User: A tryptophan on one helix stands out at the site of interest on my target, a DUF488 domain-containing protein from Agathobacter rectalis. The binder is a 93-residue minibinder.

Target: MALKEIKTGYFAKTKVYSDNGYRPYSISRITPKGCKCGEIKDLAPSWELLKGYKNGMITSGDYTSKYWQMLSSKDVEILLKEKLITLTPEEKGIVLLCYEKNPEDCHRSILASYCNQKFNMKIEEYDLQKDKNINKDEDKDEYEQIELDL

Starting binder: QLFRFTKEELKRESRAADLSSPALSREADELMEKYGDKPEDRTVRIFVEIASRKPPRRARALLILAASSYYAAGGSRRALRRFRDAINRVLRQ

Computed backbone of the complex, before any changes:
């Protein structure tokens, strides 16, 4: 089996990833409607964790620890490798998606660190600077977490 | 007063509901685990229906807790507006 890559990214760039050979998978609790991606919901934060963090009941450090603990209770390596074996020979890998543009604002960076540490994987954020045409594409508004003022 | 549904207001109100009613907070979490992964229209409808069977104070708190989790999960503008409208309907009682 040829070596396949695992990248992290965000929903607004899903087409860029797929056009460049990376099959997109959501790791968010809710995937944007119309996003052409698969889902790995076992890697999404639990509903309880999301509520605790967003309402200020836990710190960002506590969130990181609880998400790490959630991952340790699952067969994360198997979940990822099951997706890799479905790839065509032409596909380079998968990309794991959530909403935030900055990976440090999102659980995807925690997942990458976990897998790199536990399984010696090389998961890194997709390098958008390699594609000269990316700067001309606007992020899709429907893929951003909305600004609440309703 | 109507709920403006800003990020800060939702965070503040969900924390207040959490602290004042731990049992209701647990119920909200259990309902979200059971129903939160369903299509958005169904999830919202289920929470509104369950809230309609509660006294106004508890209905408001449940809907605020659900909306906070749903926002954090990436819930759509339409779904969040439905939560807002349901919360505001309870507040007018």
């Amino acid at each position: 089996m040829a070596l396949k890559e695992i990248k992290t990214g965000y929903f607004a760039k899903t087409k860029v990833y797929s056009d460049n050979g990376y099959r997109p998978y959501s790791i968010s609790r809710i995937t944007p409607k119309g996003c052409k991606c698969g889902e790995i919901k076992d890697l999404a934060p639990s509903w309880e964790l999301l509520k605790g963090y967003k309402n200020g009941m836990i710190t960002s450090g506590d969130y990181t620890s609880k998400y790490w603990q959630m991952l340790s209770s699952k067969d994360v390596e198997i979940l990822l490798k099951e997706k890799l074996i479905t790839l065509t020979p032409e596909e380079k890998g998968i990309v794991l998606l959530c909403y935030e543009k900055n990976p440090e604002d999102c659980h995807r960076s925690i997942l990458a660190s976990y897998c790199n540490q536990k399984f010696n994987m090389k998961i890194e954020e997709y390098d958008l600077q390699k594609d000269k045409n990316i700067n001309k594409d606007e992020d899709k508004d429907e893929y951003e977490q909305i600004e609440l003022d309703l | 007063q109507l709920f403006r549904f800003t990020k800060e207001e939702l965070k503040r109100e969900s924390r207040a509901a959490d602290l004042s009613s731990p049992a209701l907070s647990r119920e909200a979490d259990e309902l979200m685990e059971k129903y939160g992964d369903k299509p958005e229209d169904r999830t919202v409808r289920i929470f509104v229906e369950i809230a309609s069977r509660k006294p106004p104070r508890r209905a408001r708190a449940l809907l605020i807790l659900a909306a906070s989790s749903y926002y954090a999960a990436g819930g759509s503008r339409r779904a969040l507006r439905r939560f807002r409208d349901a919360i505001n309907r309870v507040l007018r009682q």

How do they meet?

Advisor: The structures and binding effects here are all predictions, so experiments might show something different. That tryptophan, target Trp47, lies against binder Met32 and Glu33 from helix 2 and Tyr70 and Ala73 from helix 4. Binder helix 1 runs past target Asn55 and Met57, while the binder's N-terminal loop and helix 5 meet the target's C-terminal tail. Each design is compared with the reference, the best design so far, which is initially the starting binder.

User: Evaluate K11F, A73V and R84V together: better binder, worse binder, or equivalent?

Advisor: A far worse binder, by prediction. In the reference, binder Lys11 rests on target Asn55, and binder Arg84 hydrogen-bonds to the backbone of target Leu150. Binder Ala73 nestles among target Arg29, Ile30 and Trp47, pairing its backbone with that of Ile30. The variant has no reliable placement. A branched valine may crowd that spot, but any of the three substitutions could be responsible.

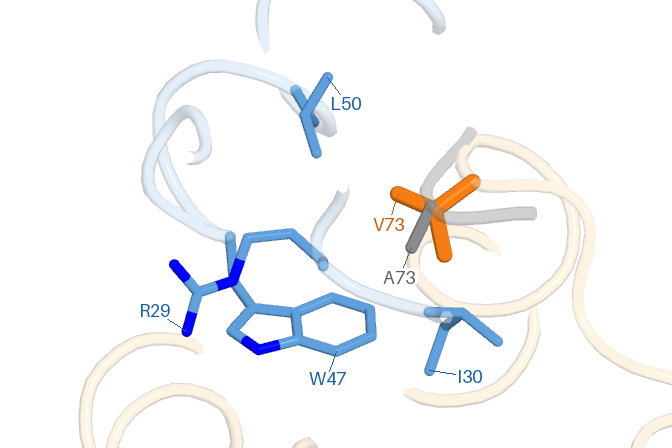
A73V, with the old side chain gray, the new one orange, and target Arg29, Ile30, Trp47 and Leu50 blue. Dashes in these pictures mark polar contacts in a single prediction; the text counts only contacts that most of the models share.

User: Would the G74S variant be a stronger or a weaker candidate for binding?

Advisor: Weaker, the prediction suggests. Binder Gly74, in the loop after helix 4, makes a backbone hydrogen bond to target Tyr99. Serine loses it and leans on target Ile30 instead. Hydrogen bonds from binder Asp37 to target Trp47 and from binder Tyr71 to target Gln145 also disappear, so even a small side chain here seems to disturb the surrounding fit.

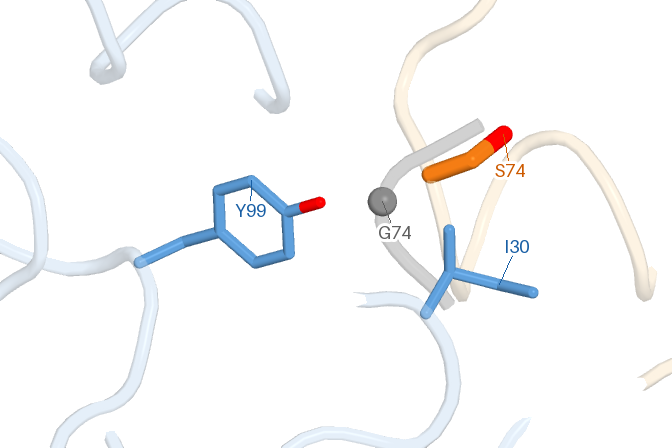
G74S beside target Ile30 and Tyr99.

User: Predict the direction in which Y71I shifts affinity.

Advisor: Downward; predicted affinity drops steeply. Binder Tyr71, on helix 4, lies against target Gln145 and Leu148 and hydrogen-bonds to Gln145 and the backbone of target Ile146. With isoleucine, no dependable complex emerges. Losing the ring and hydroxyl may release the target's tail in this design, or a side chain that branches next to the backbone may suit the helix poorly.

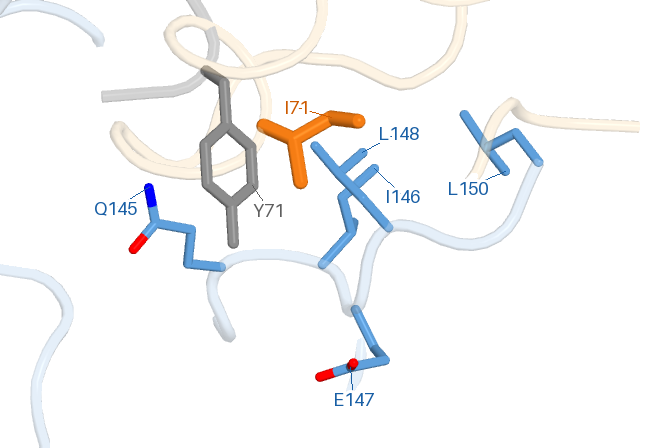
Y71I laid onto the earlier design's pose, with target Gln145, Ile146 and Leu148.

User: Is the variant with S14V, G36V and G74L worse at binding than the reference?

Advisor: Yes, it is predicted to be much worse. Binder Ser14 in helix 1 only grazes target Asn55, as binder loop residue Gly36 does target Trp47. The variant cannot be placed with confidence, so its contacts are unknown. Given the serine result, replacing Gly74 at its bond to target Tyr99 is a plausible cause, though this design does not isolate it.

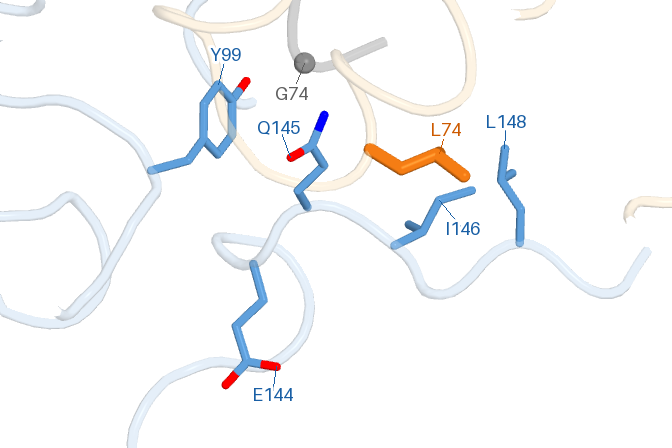
G74L overlaid on the earlier design's pose, near target Tyr99, Gln145 and Ile146.

User: Tell me whether G74K leaves binding better or worse than the reference.

Advisor: Worse, by a wide computed margin. Glycine's backbone bond to target Tyr99 gives way to a complex with no settled arrangement, and this time one substitution is enough. The loop probably needs either glycine's tiny size or the backbone angles that other residues struggle to adopt.

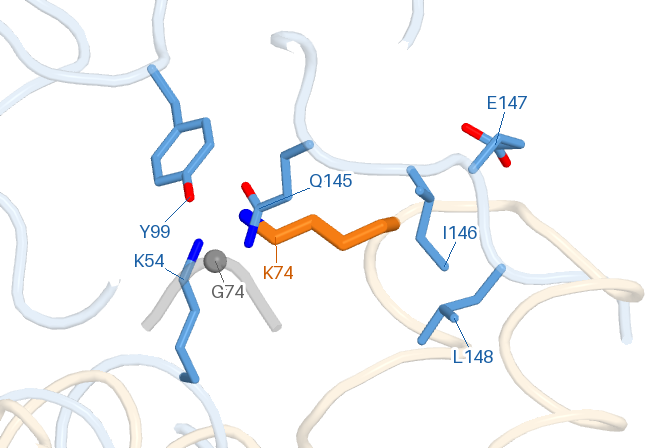
G74K laid onto the earlier design's pose, with target Lys54, Tyr99 and Gln145 through Leu148.

User: Does E33D make this a better binder?

Advisor: No, predicted binding is about the same, so the reference stands. Binder Glu33 lies against target Trp47 and hydrogen-bonds to its backbone, whereas the shorter aspartate hardly reaches it. Meanwhile binder Ser69 settles against Trp47, and binder Phe5 gains a backbone bond with target Leu150, which may offset the loss.

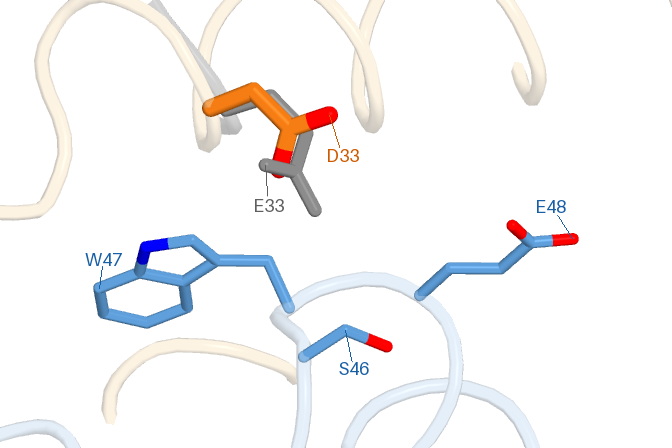
E33D beside target Ser46, Trp47 and Glu48.

User: Evaluate M32I, A73V and L80M together: better, worse, or equivalent?

Advisor: Far worse, as modelled. In the reference, binder Met32 and Ala73 both touch target Trp47, and binder Leu80 on helix 5 meets target Ile146. The variant finds no convincing position. Both designs containing A73V fare badly, which hints that alanine's small size matters, but valine is never tested alone.

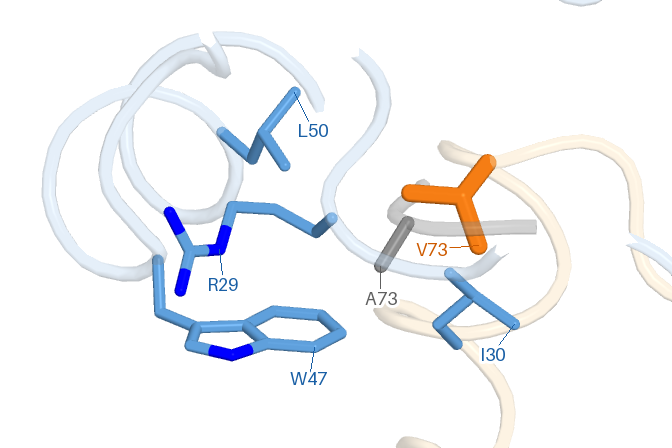
A73V among target Arg29, Ile30, Trp47 and Leu50.

User: Would D18V give a stronger or a weaker candidate?

Advisor: Stronger, according to the prediction, and it becomes the reference. Binder Asp18, on helix 1, forms a salt bridge with target Lys51 and a hydrogen bond with target Asn55. Valine gives these up and only brushes those residues and target Met57, so the contacts do not explain the gain. One possibility is that pulling water away from the aspartate costs more than its bonds repay.

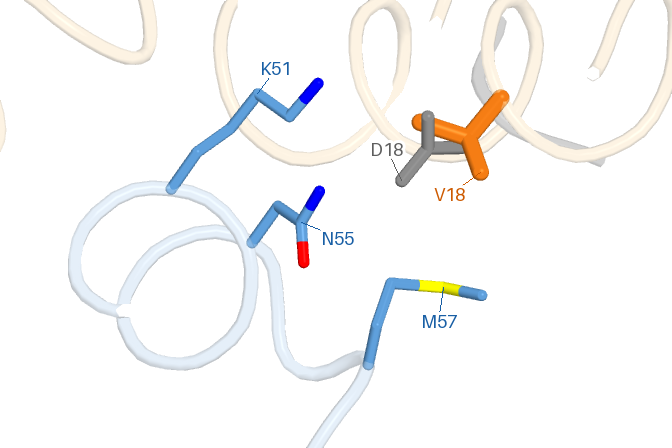
D18V facing target Lys51, Asn55 and Met57.

User: Predict which way G74S shifts affinity on this new reference.

Advisor: Downward; affinity is expected to fall sharply. The reference still joins binder Gly74 to target Tyr99, while the serine variant now lacks any trustworthy pose. Whatever D18V contributes, it does not appear to make this loop more forgiving.

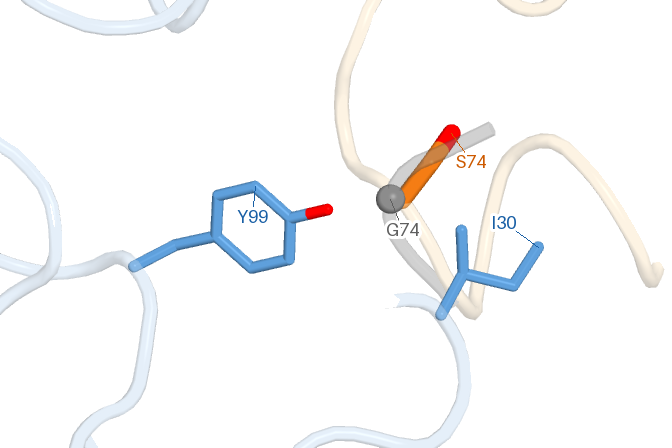
G74S with target Ile30 and Tyr99.

User: Is the variant with R4K, K38L and R77K worse at binding than the reference?

Advisor: No, it is predicted to be better, and all three substitutions carry forward. Binder Arg4 has a salt bridge to target Asp149, whereas Lys4 merely skims target Leu150. On binder helix 5, Arg77 touches target Ile146, and Lys77 reaches Leu150 as well. Binder loop position 38 makes no lasting target contact either way.

Elsewhere, binder Lys7 pairs its backbone with that of target Leu148, and binder Tyr71 gains contact with target Lys54. The target's tail may sit more comfortably, but no single substitution can take the credit.

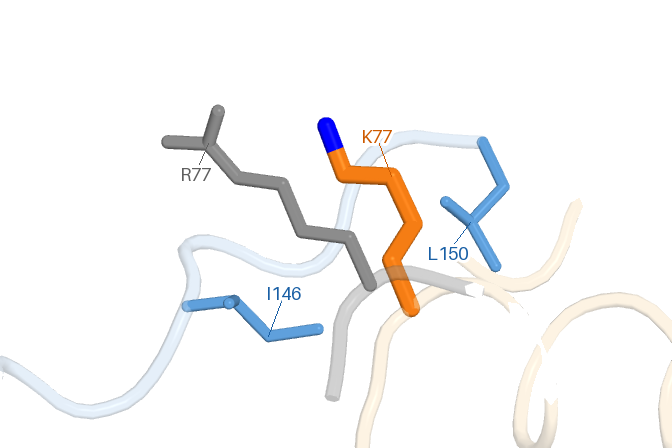
R77K beside target Ile146 and Leu150.

User: Tell me whether S68L leaves binding better or worse.

Advisor: Better, as computed, making this the new reference. Binder Ser68, on helix 4, scarcely reaches target Lys51 and Asn55, while leucine lies against both and against target Lys54. Lysine has a long hydrocarbon stem beneath its charge, so leucine probably helps by covering those stems. Binder Arg15 also gains a hydrogen bond to the backbone of Asn55, although binder Lys7 and Leu10 lose their contacts with target Leu148.

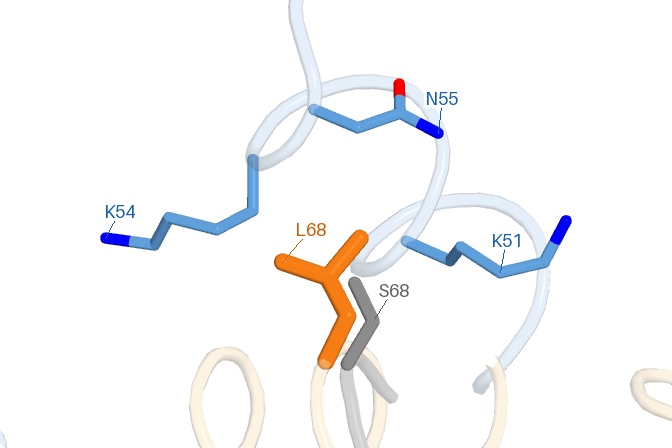
S68L with target Lys51, Lys54 and Asn55.

User: Do V18Y, S69Y and G74W make this a better binder?

Advisor: No, the prediction is a far worse one. In the reference, binder Val18 now rests on target Met57, binder Ser69 lightly touches target Trp47 and Lys51, and binder Gly74 bonds to target Tyr99. With three aromatic replacements, no clear binding arrangement remains. The other Gly74 substitutions suggest that tryptophan could suffice to cause this, leaving the tyrosines' effects unknown.

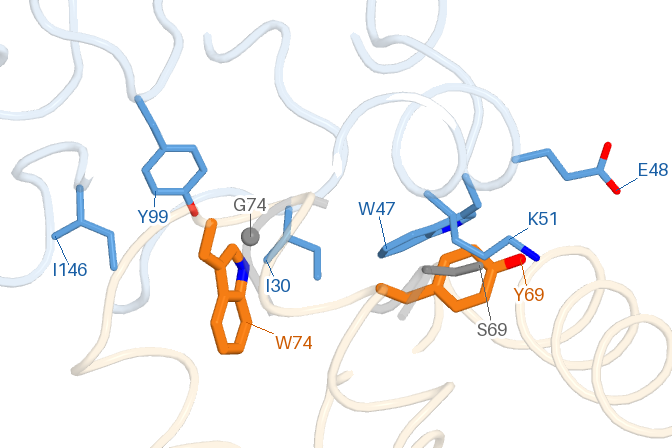
G74W and S69Y near target Ile30, Trp47, Lys51 and Tyr99.

User: Evaluate D29N: better binder, worse binder, or equivalent?

Advisor: A much worse binder is predicted. Binder Asp29, on helix 2, forms a salt bridge with target Lys51 while sitting close to the like charge of target Glu48. With neutral asparagine the binder adopts a different pose, in which Asn29 hydrogen-bonds to target Glu77, Lys81 and the backbone of Phe119. The attraction to Lys51 seems to help position the binder, outweighing any repulsion from Glu48.

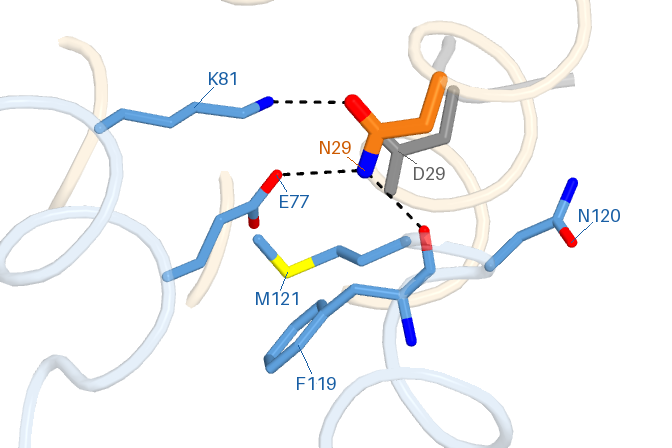
D29N with the old binder laid onto the new pose, near target Glu77, Lys81 and Phe119.

User: Would Y71H be a stronger or a weaker candidate?

Advisor: Neither; modelled binding looks equivalent, and tyrosine stays. Binder Tyr71 now lies against target Lys54 and Leu148, without its original hydrogen bonds to the target's tail. Histidine keeps these contacts, so a smaller ring appears sufficient.

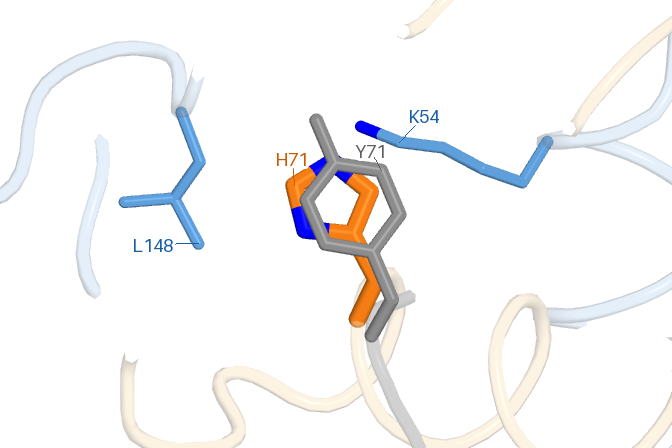
Y71H with target Lys54 and Leu148.

User: Predict the direction in which Y71E shifts affinity.

Advisor: Neither direction; predicted affinity is about unchanged, and the reference holds. Glutamate trades the ring's packing against target Lys54 and Leu148 for a salt bridge with Lys54, while binder Leu80 picks up contact with Leu148. These changes may roughly cancel.

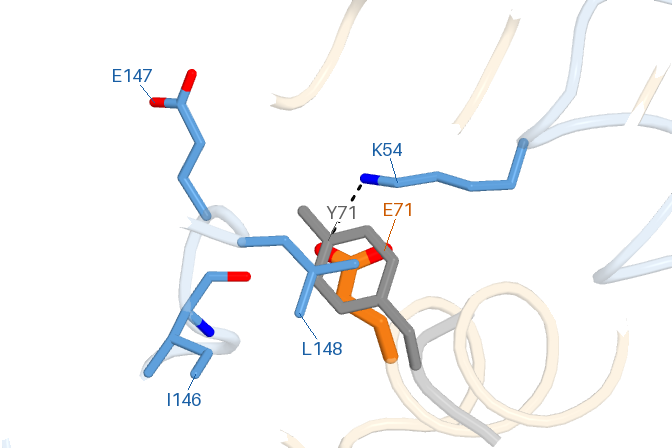
Y71E near target Lys54, Ile146, Glu147 and Leu148.

User: Is the Y71L variant worse at binding than the reference?

Advisor: No, they are predicted to be comparable, so Tyr71 remains. Leucine keeps the contact with target Lys54 and loses the one with target Leu148. A ring therefore seems unnecessary here. Isoleucine's poor result could reflect its branching near the backbone, or the starting binder's greater reliance on Tyr71; the different backgrounds leave that open.

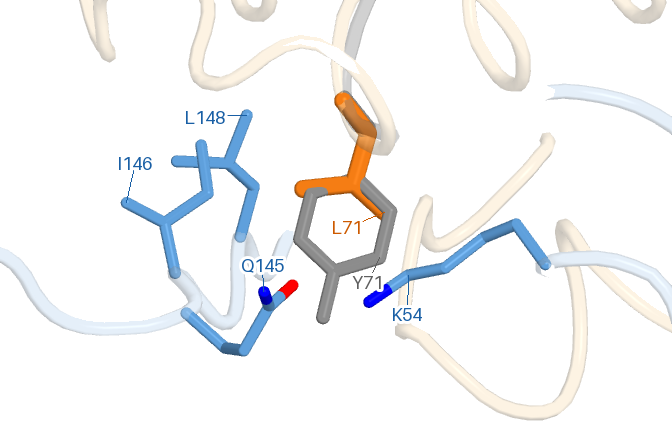
Y71L near target Lys54, Gln145, Ile146 and Leu148.

User: Which design is best overall?

Advisor: The one carrying R4K, D18V, K38L, S68L and R77K. It is predicted to bind far better than the starting binder, and its interface is modelled with confidence.

Final binder: QLFKFTKEELKRESRAAVLSSPALSREADELMEKYGDLPEDRTVRIFVEIASRKPPRRARALLILAALSYYAAGGSKRALRRFRDAINRVLRQ

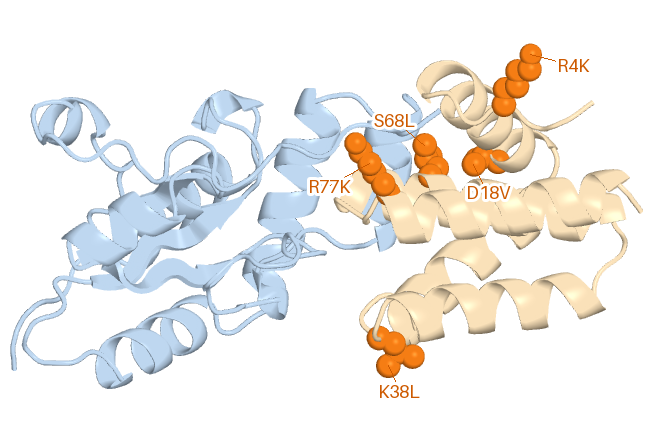
The whole final complex, with the target pale blue, the binder pale orange, and side chains that differ from the start as orange spheres.

User: What does this target want from a binder?

Advisor: The predictions favor a close fit around target Trp47 and Ile30, supplied by binder Met32, Glu33, Tyr70 and a small Ala73, followed by glycine at 74 for the backbone bond to target Tyr99. They favor a negative charge at binder position 29, facing target Lys51. Binder Asp37 similarly pairs with target Arg29 and Lys41, though no substitution tests it. Along the target surface from Lys51 to Met57, they prefer moderate hydrophobic side chains, with valine at binder position 18 and leucine at 68.

Binder position 33 tolerates aspartate in the starting design, and position 71 accepts histidine, glutamate or leucine in the final one. The predictions argue against any side chain at 74 and against neutralizing Asp29. They also suggest caution with isoleucine at 71 and, less certainly, valine at 73.